# Designing a minibinder for an isochorismatase-like protein

A lone arginine stands out among the mostly aromatic and nonpolar residues of the site studied here. The target is an isochorismatase-like domain-containing protein from Bacillota, and the binder is a three-helix minibinder of 71 residues.

Target sequence: MDKNNALNEFVESYYGQLSDLVYKNPVMLSPEETALIIIDAQKCITKEYFIAGFESMGIEVEPLMPILDQLESNTNIALENINKILKNCRKVGIRPIHIRIQSLLSDAKDTGVLHSSAGMYYPPGCTASEFCDEAMPLDNEIVLNKTCSGIVVGTPIDRILRNLGIKNVVVTGFYTDQCVSTSIRDLADLGYKVDMIEDAMAAMSQERHDKALQSIKYIYANCEKTQELIERLEQLN

Starting binder sequence: GERERRERRRRMRELAEESRELFRGGLLDDPELTEDQKAAARALLKHVENPPADPEPEMIRGVYTLLQMIF

Computed backbone of the complex, before any changes:
């Protein structure tokens, strides 16, 4: 008991020191070298789309509502924070890049195996693929469609970021333990300075979200909350 | 088309078999699962005992969602 608590405290301190070596200061928010990345803020992550799936199975939804309500609450908190970040980034000239799961082909045959195995088919014109209102792109903002989990494998984002001279990326979106996790790890390996905004992302459960954060932060990305980021963005004015 | 329907049938059979093994292993009696997780497990069991012969894509998604609610 006491020996295990001391070991846990040592390990937490050790990883905190690694963060100082790798992410000594918060990721710099130079607007010309920073992009905001919003991953999969789409209607397919909403409670009503999960309910529609269960209803097609003939499954009574009512017993599942406690889990679905918690998922909706976590998702809505993240979407509200994404909206705040997006508005502040626009104000200071930090370019948003919106990522979306959507196939190129109308029959969705170009859907990647992870998505097709999970029954996720989102062709052009599909309501499930539409952006959530909180993260609606403006006409002059970059939108990248993907048919797999990771944004580096699935889009030309690395080429785009390099052409734009971006060195720092602020990452938000869904799901923390899936598309977000893969994307952060790849961006870090490519040499970007990554800032993950922990309360502007969510997973299918709080437990999955927390486990993903623990495995990612201070190795692949710095980690902060929306309020901390907003205060830093406001200082750029 | 016909290829997509064959793939969905194959995937449904795999999911049903994997899910049935969880129940043979005592999933509904697992003391680490909450009652809400057990509700998801019961919904999964009900479905995989008599899977449809020609599942819609939404059904594969629903089975995956139930699995994620349990684990």
């Amino acid at each position: 008991m006491d020996k295990n608590n001391a070991l846990n405290e040592f390990v937490e301190s050790y990883y905190g020191q690694l963060s100082d070596l790798v992410y000594k200061n918060p990721v710099m928010l130079s607007p010309e070298e920073t992009a905001l990345i919003i991953i999969d803020a789409q209607k397919c992550i909403t409670k009503e789309y999960f309910i529609a799936g269960f209803e097609s199975m003939g499954i009574e939804v009512e017993p599942l509502m406690p889990i679905l309500d918690q998922l909706e609450s976590n998702t809505n908190i993240a979407l509200e924070n994404i909206n705040k970040i997006l508005k502040n980034c626009r104000k200071v000239g930090i370019r948003p890049i919106h990522i979306r799961i959507q196939s190129l082909l109308s029959d969705a045959k170009d859907t990647g195996v992870l998505h097709s195995s999970a029954g996720m088919y989102y062709p052009p014109g599909c309501t499930a693929s539409e952006f959530c209102d909180e993260a609606m792109p403006l006409d002059n903002e970059i939108v990248l469609n993907k048919t797999c989990s990771g944004i580096v494998v699935g889009t030309p984002i690395d080429r785009i970021l390099r052409n734009l001279g971006i060195k720092n990326v602020v990452v938000t979106g869904f799901y923390t333990d899936q598309c977000v996790s893969t994307s952060i790890r790849d961006l870090a390996d490519l040499g970007y300075k990554v800032d993950m905004i922990e309360d502007a992302m969510a997973a299918m459960s709080q437990e999955r979200h927390d486990k993903a954060l623990q495995s990612i932060k201070y190795i692949y990305a710095n980690c902060e909350k929306t309020q901390e980021l907003i205060e830093r963005l406001e200082q750029l004015n | 088309g016909e290829r997509e329907r064959r793939e969905r049938r194959r995937r449904m059979r795999e999911l049903a078999e994997e899910s049935r093994e969880l129940f043979r292993g005592g999933l509904l009696d697992d003391p680490e699962l909450t009652e809400d997780q057990k509700a998801a497990a019961r919904a999964l069991l009900k479905h995989v005992e008599n899977p449809p012969a020609d599942p819609e894509p939404e059904m594969i998604r629903g089975v995956y969602t139930l699995l994620q609610m349990i684990f």

Nothing here is measured at the bench: all structures and effects on binding are a model's predictions. Each candidate is made from the best design so far, called the baseline, and compared with it. Mutations always refer to the binder.

## E58P

What does proline do in place of the binder's Glu58, in helix 3? E58P gives a predicted loss. The model cannot place either this candidate or the starting design on the target with confidence, so no contacts explain the result. Proline lacks a backbone amide hydrogen and may disturb the helix. The starting design remains the baseline.

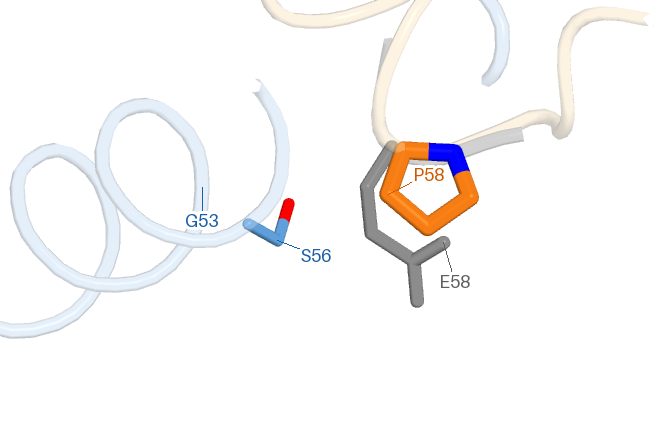
E58P is shown with target Gly53 and Ser56, with the old side chain in gray, the new one in orange and target residues in blue. Throughout, dashed lines are the polar contacts of just the one model drawn; the text goes by what most predictions agree on, which may be fewer bonds.

## H47F

How does the binder fare when His47, in helix 2, becomes phenylalanine? With H47F, the modelled interaction gets much stronger. A binder whose placement was uncertain now takes a definite position, with Phe47 resting against target Met57. Phenylalanine is less polar than histidine and probably makes a better partner for the greasy methionine side chain. H47F is carried forward.

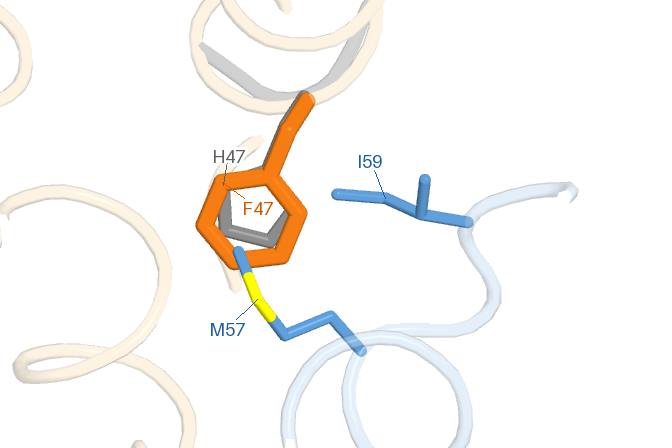
H47F is shown with target Met57 and Ile59.

## G26A and M59D

What follows from pairing G26A, in a loop, with M59D, in helix 3? The candidate is about level with the baseline by the score. Binder position 26 has no lasting contact with the target before or after, and Asp59 only grazes target Met57, against which Met59 packed. Meanwhile, binder Phe47 reaches target Ile59, and binder Arg61 gains a hydrogen bond to the backbone of target Gly119. These shifts may offset each other, and the pair is not kept.

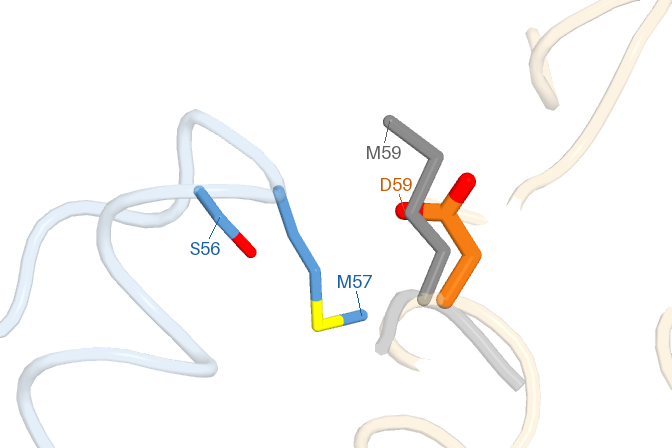
M59D is shown with target Ser56 and Met57.

## E18R

Does reversing a charge in helix 1 matter? E18R leaves the modelled interaction essentially unchanged. Neither glutamate nor arginine at binder position 18 engages the target consistently, which probably explains why either charge is tolerated. The baseline stands.

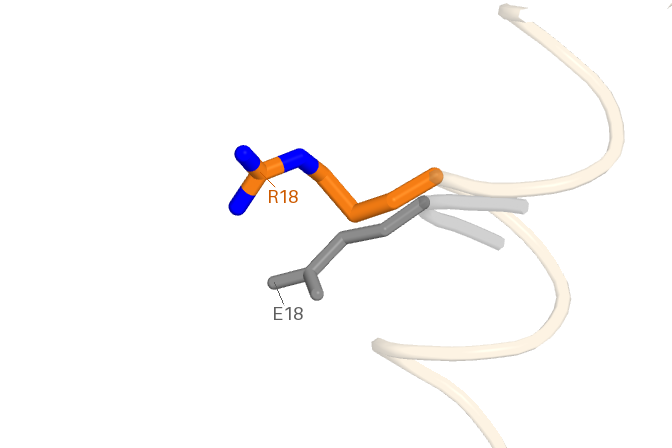
E18R is shown, with no target residue near enough to draw.

## R11E and G62M

What happens with R11E in helix 1 and G62M in helix 3? There is no clear predicted gain or loss. Binder Gly62 only brushed target Phe54 and Met57, whereas Met62 lies against both, along with Tyr49, Phe50 and Gly53. Binder Glu58 also meets target Gly53.

However, binder Glu11 merely skims target Ser116, giving up the hydrogen bond that Arg11 made to the backbone of target Ser117. Binder Arg61 also loses its hydrogen bond and packing with target Tyr49. New nonpolar contact may balance these losses. Neither mutation is kept.

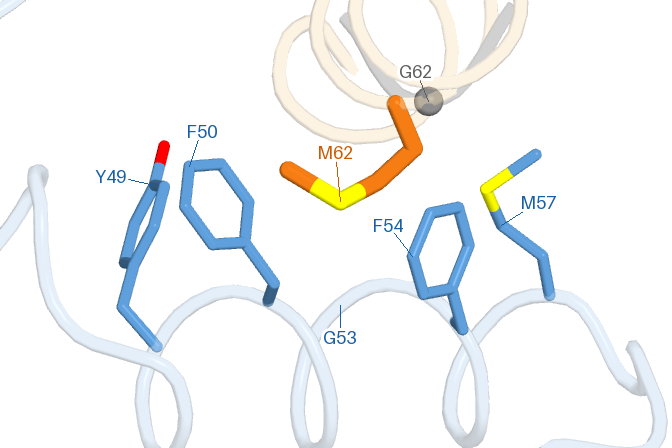
G62M is shown with target Tyr49, Phe50, Gly53, Phe54 and Met57.

## A40D

What is the effect of aspartate in place of the binder's Ala40, in helix 2? A40D brings a large predicted loss. Ala40 lightly touches target Leu64 and Ile67, and after the mutation the binder can no longer be placed reliably. A likely reason is that the carboxylate would have to shed water beside nonpolar side chains that offer nothing in return. Alanine stays.

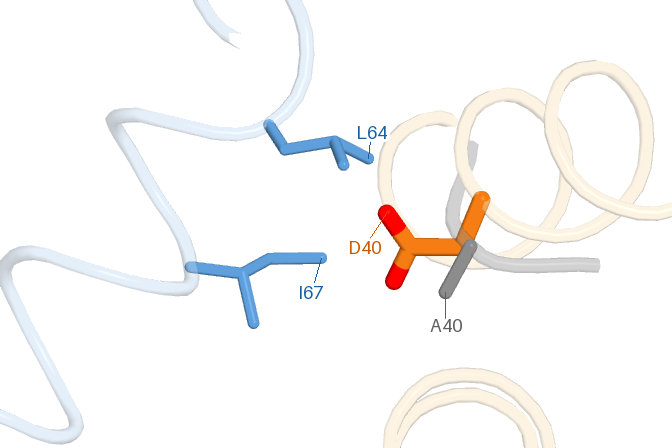
A40D is shown with target Leu64 and Ile67.

## R11Q and A39F

How do R11Q in helix 1 and A39F in helix 2 work together? The modelled interaction gets much weaker. In the baseline, binder Arg11 hydrogen-bonds to the backbone of target Ser117, and binder Ala39 sits against target Pro63. The candidate has no dependable bound arrangement. Glutamine may be too short or phenylalanine too bulky, but their effects cannot be separated, and both are dropped.

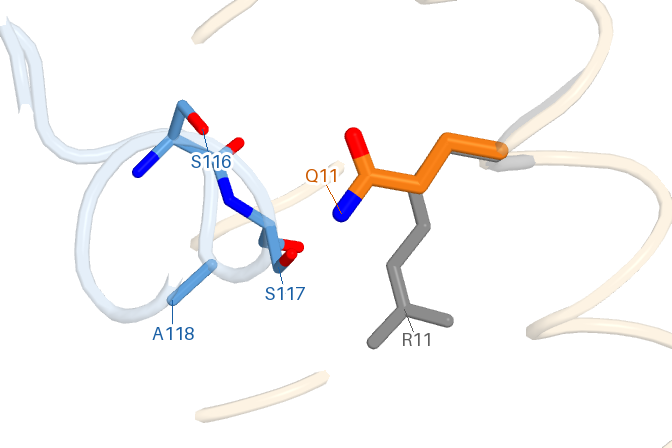
R11Q is shown with target Ser116, Ser117 and Ala118, with the candidate laid onto the earlier design's pose.

## A40W and F47M

What comes of changing helix 2 with both A40W and F47M? This candidate is far inferior by the score. Its position on the target becomes uncertain, whereas the baseline sets Ala40 near target Leu64 and Ile67 and Phe47 on target Met57. Together with A40D, this suggests that position 40 suits a small, nonpolar residue, although removing the Phe47 ring could also be responsible. The baseline is unchanged.

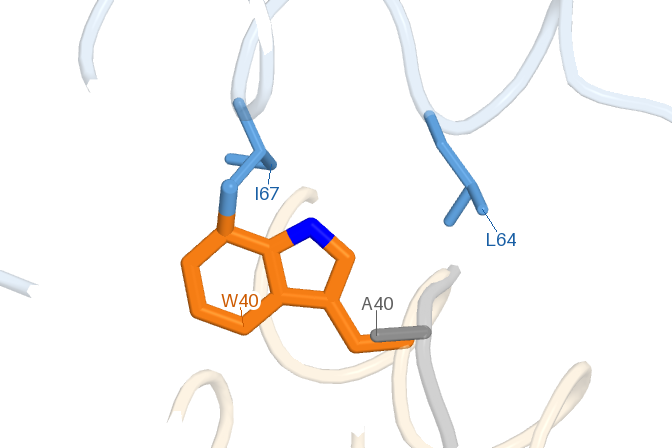
A40W is shown with target Leu64 and Ile67.

## R61F

What if an aromatic ring replaces the binder's Arg61, in helix 3? R61F is roughly equal to the baseline by the score. Arg61 hydrogen-bonds to target Tyr49 and lies against Tyr49, Gly119 and Met120. Phe61 instead packs with target Phe50 and Met120, while the main-chain hydrogen bond with target Ala118 survives. Aromatic packing seems to make up for the lost contacts, but arginine is retained.

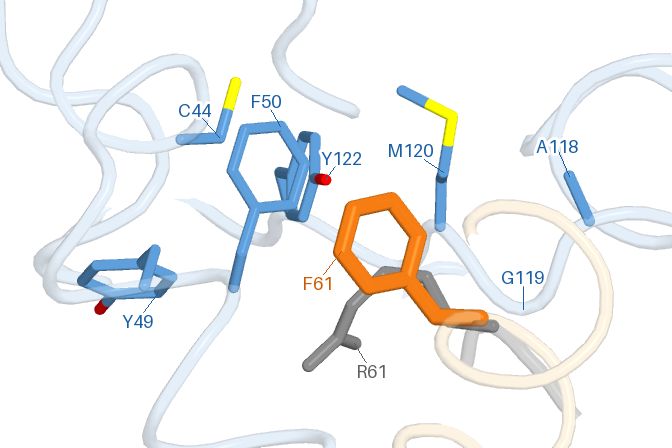
R61F is shown with target Cys44, Tyr49, Phe50, Ala118, Gly119, Met120 and Tyr122.

## F23H

Does histidine in place of the binder's Phe23, in helix 1, make a difference? F23H yields a predicted gain. Neither residue has a persistent contact with the target. Elsewhere, binder Phe47 picks up target Ile59, and binder Arg61 hydrogen-bonds to the backbone of target Gly119. The same contacts appeared with G26A and M59D without a net benefit, so they do not fully explain the result. An indirect effect on the binder's fold is possible. F23H joins H47F in the baseline.

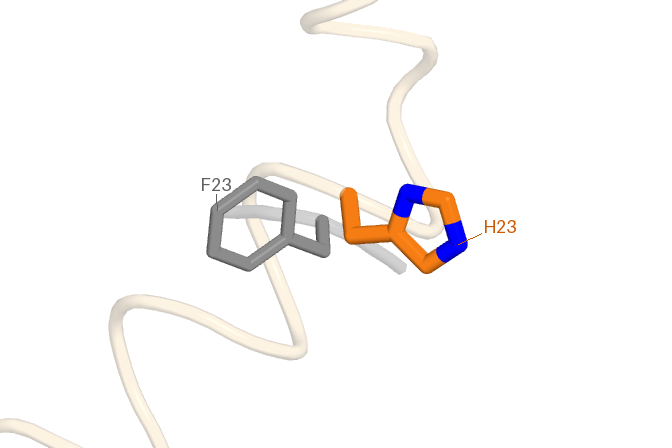
F23H is shown, with no target residue close enough to include.

## E7A and M59D

What does M59D, in helix 3, do alongside E7A, in helix 1? The pair is superior by the score. Binder position 7 makes no regular target contact as either residue, and Asp59 again trades the packing of Met59 for a light touch on target Met57. These contacts do not account for the predicted gain. Both the partner mutation and the baseline differ from the earlier M59D candidate, so neither change can take the credit alone. Both are carried forward.

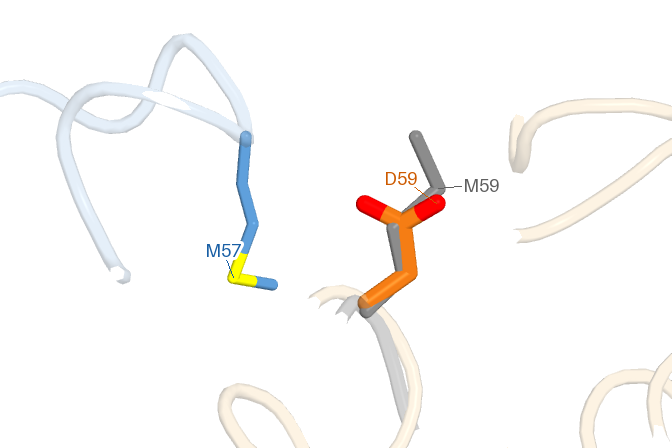
M59D is shown with target Met57.

## I60E

How does the design respond to glutamate at the binder's Ile60, in helix 3? I60E makes the modelled interaction far weaker. Ile60 covers target Ala118 and Gly119, while Glu60 only skims the stretch from Ser116 to Gly119. Binder Arg11 loses its hydrogen bond to target Ser117. New packing of binder Pro57 on target Gly119, and of binder Tyr64 on target Met120, does not compensate. A negative charge probably fits poorly beside this stretch's small side chains and backbone carbonyls. Isoleucine stays.

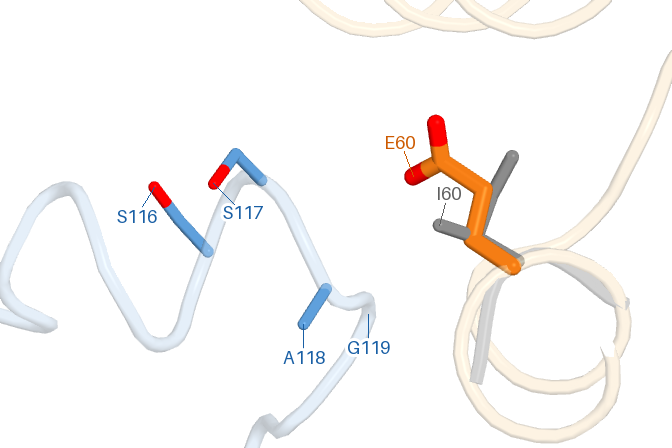
I60E is shown with target Ser116, Ser117, Ala118 and Gly119.

## I60H and R61L

What happens when neighbours in helix 3 change together, as I60H and R61L? The result is a predicted loss. Binder His60 hardly reaches target Ala118 and Gly119, where isoleucine packed. Binder Leu61 still rests on target Tyr49 and Met120 and makes a main-chain hydrogen bond with target Ala118, but it lacks arginine's hydrogen bond to Tyr49 and contact with Gly119. The bond from binder Arg11 to target Ser117 also disappears. The tolerance for R61F points tentatively to position 60 as the cause, though leucine may behave differently. Neither mutation is kept.

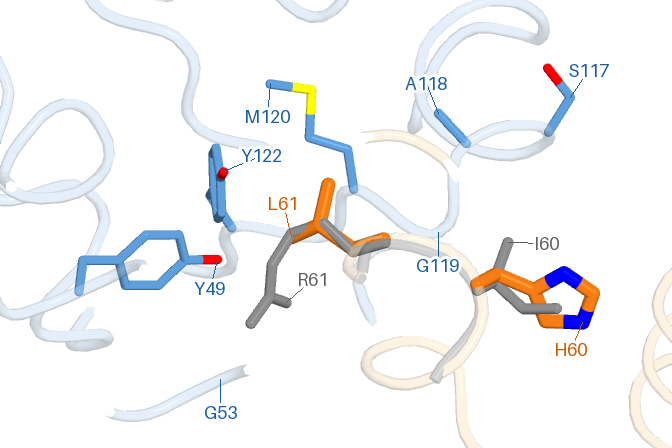
R61L and I60H are shown with target Tyr49, Gly53, Ser117, Ala118, Gly119, Met120 and Tyr122.

## R11Y and F71T

How does R11Y, in helix 1, combine with F71T at the binder's C-terminus? The predicted loss is large. Binder Tyr11 loses arginine's hydrogen bond to target Ser117 and finds no stable partner. Binder Thr71 hydrogen-bonds to target Arg208, which Phe71 engaged through its backbone. Losing Arg11 may contribute, but the candidate with R11E and G62M lost the same bond at no net cost, so the cause remains open. The baseline holds.

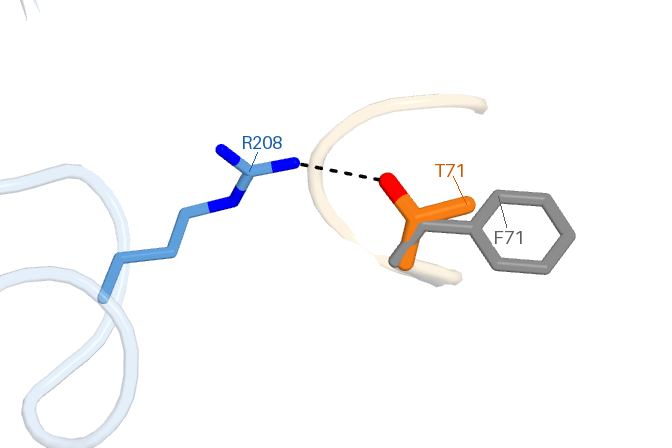
F71T is shown with target Arg208.

## P57W

What does tryptophan do in place of the binder's Pro57, in helix 3? With P57W, the modelled interaction stays about as strong as before. Either residue rests against target Tyr121. Binder Ile60 loses its packing on target Ala118, and binder Gln68 its hydrogen bond to target Gln178. The large ring appears to be accommodated without net benefit, and proline is retained.

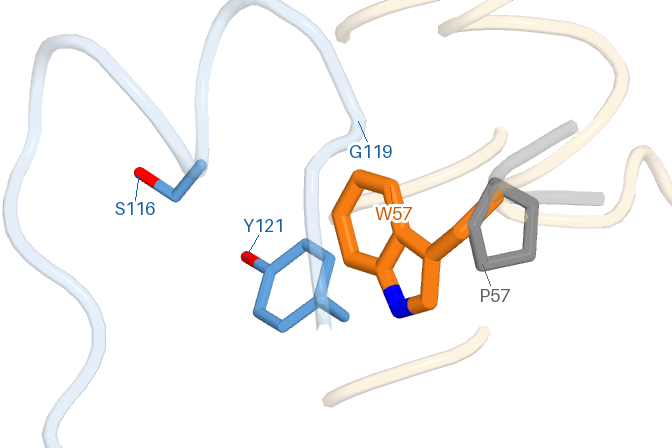
P57W is shown with target Ser116, Gly119 and Tyr121.

## D36I

What if the binder's Asp36, in helix 2, becomes isoleucine? D36I is inferior by the score. Both side chains lie against target Pro66 and Ile67, so the more hydrophobic one finds no new partner, while binder Ala39 loses its contact with target Pro63. The branched side chain may shift how helix 2 sits. The mutation is not kept.

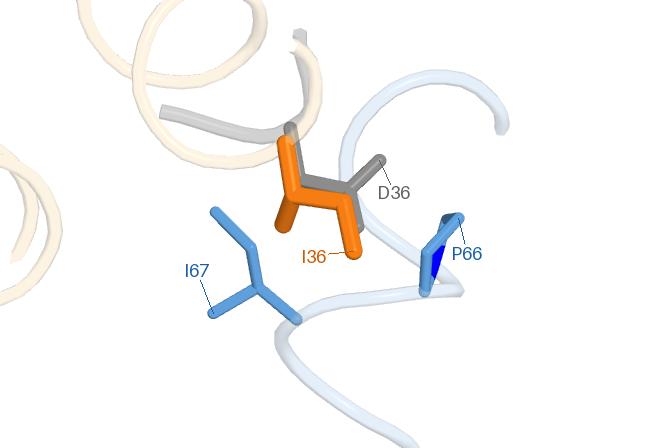
D36I is shown with target Pro66 and Ile67.

## The final design

The best design overall carries E7A, F23H, H47F and M59D. It is far superior to the start by the score, and its interface is predicted with confidence.

Final binder sequence: GERERRARRRRMRELAEESRELHRGGLLDDPELTEDQKAAARALLKFVENPPADPEPEDIRGVYTLLQMIF

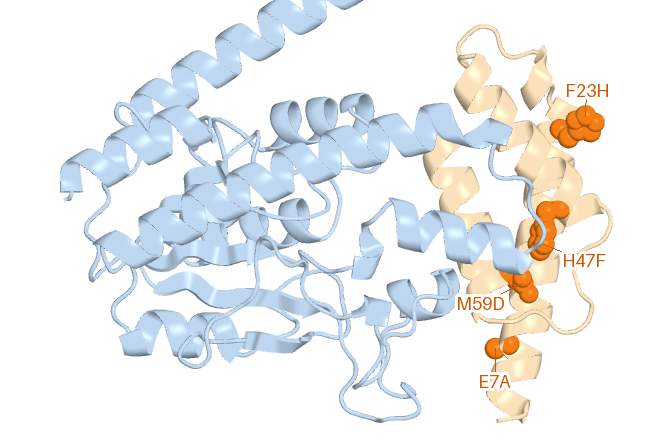
The whole final complex is shown with the target in pale blue, the binder in pale orange and the side chains that differ from the start as orange spheres.

## What this target wants from a binder

The predictions favor a largely nonpolar face built from helices 2 and 3. On helix 2, they favor phenylalanine at position 47 against target Met57 and Ile59, small residues at 39 and 40, and aspartate over isoleucine at 36.

On helix 3, they favor a nonpolar side chain such as isoleucine at position 60, over target Ala118 and Gly119. Position 61 accepts arginine or phenylalanine, and position 57 proline or tryptophan. Binder Tyr64 meets target Ala118, while binder Thr65, Leu66 and Met69 cover the patch formed by target Phe50, Phe54, Leu64, Ile67 and Leu68, though no candidate varies these positions.

Modelled hydrogen bonds complete the interface: binder Arg11 with the backbone of target Ser117, binder Arg61 with target Tyr49, binder Gln68 with target Gln178, and the binder's Phe71 backbone with target Arg208.

The predictions argue most strongly against acidic residues at positions 40 and 60, and they disfavor proline at 58 in the starting design. With less certainty, because those mutations come in pairs, they also favor keeping Arg11 and Phe71 and avoiding bulky rings at 39 and 40.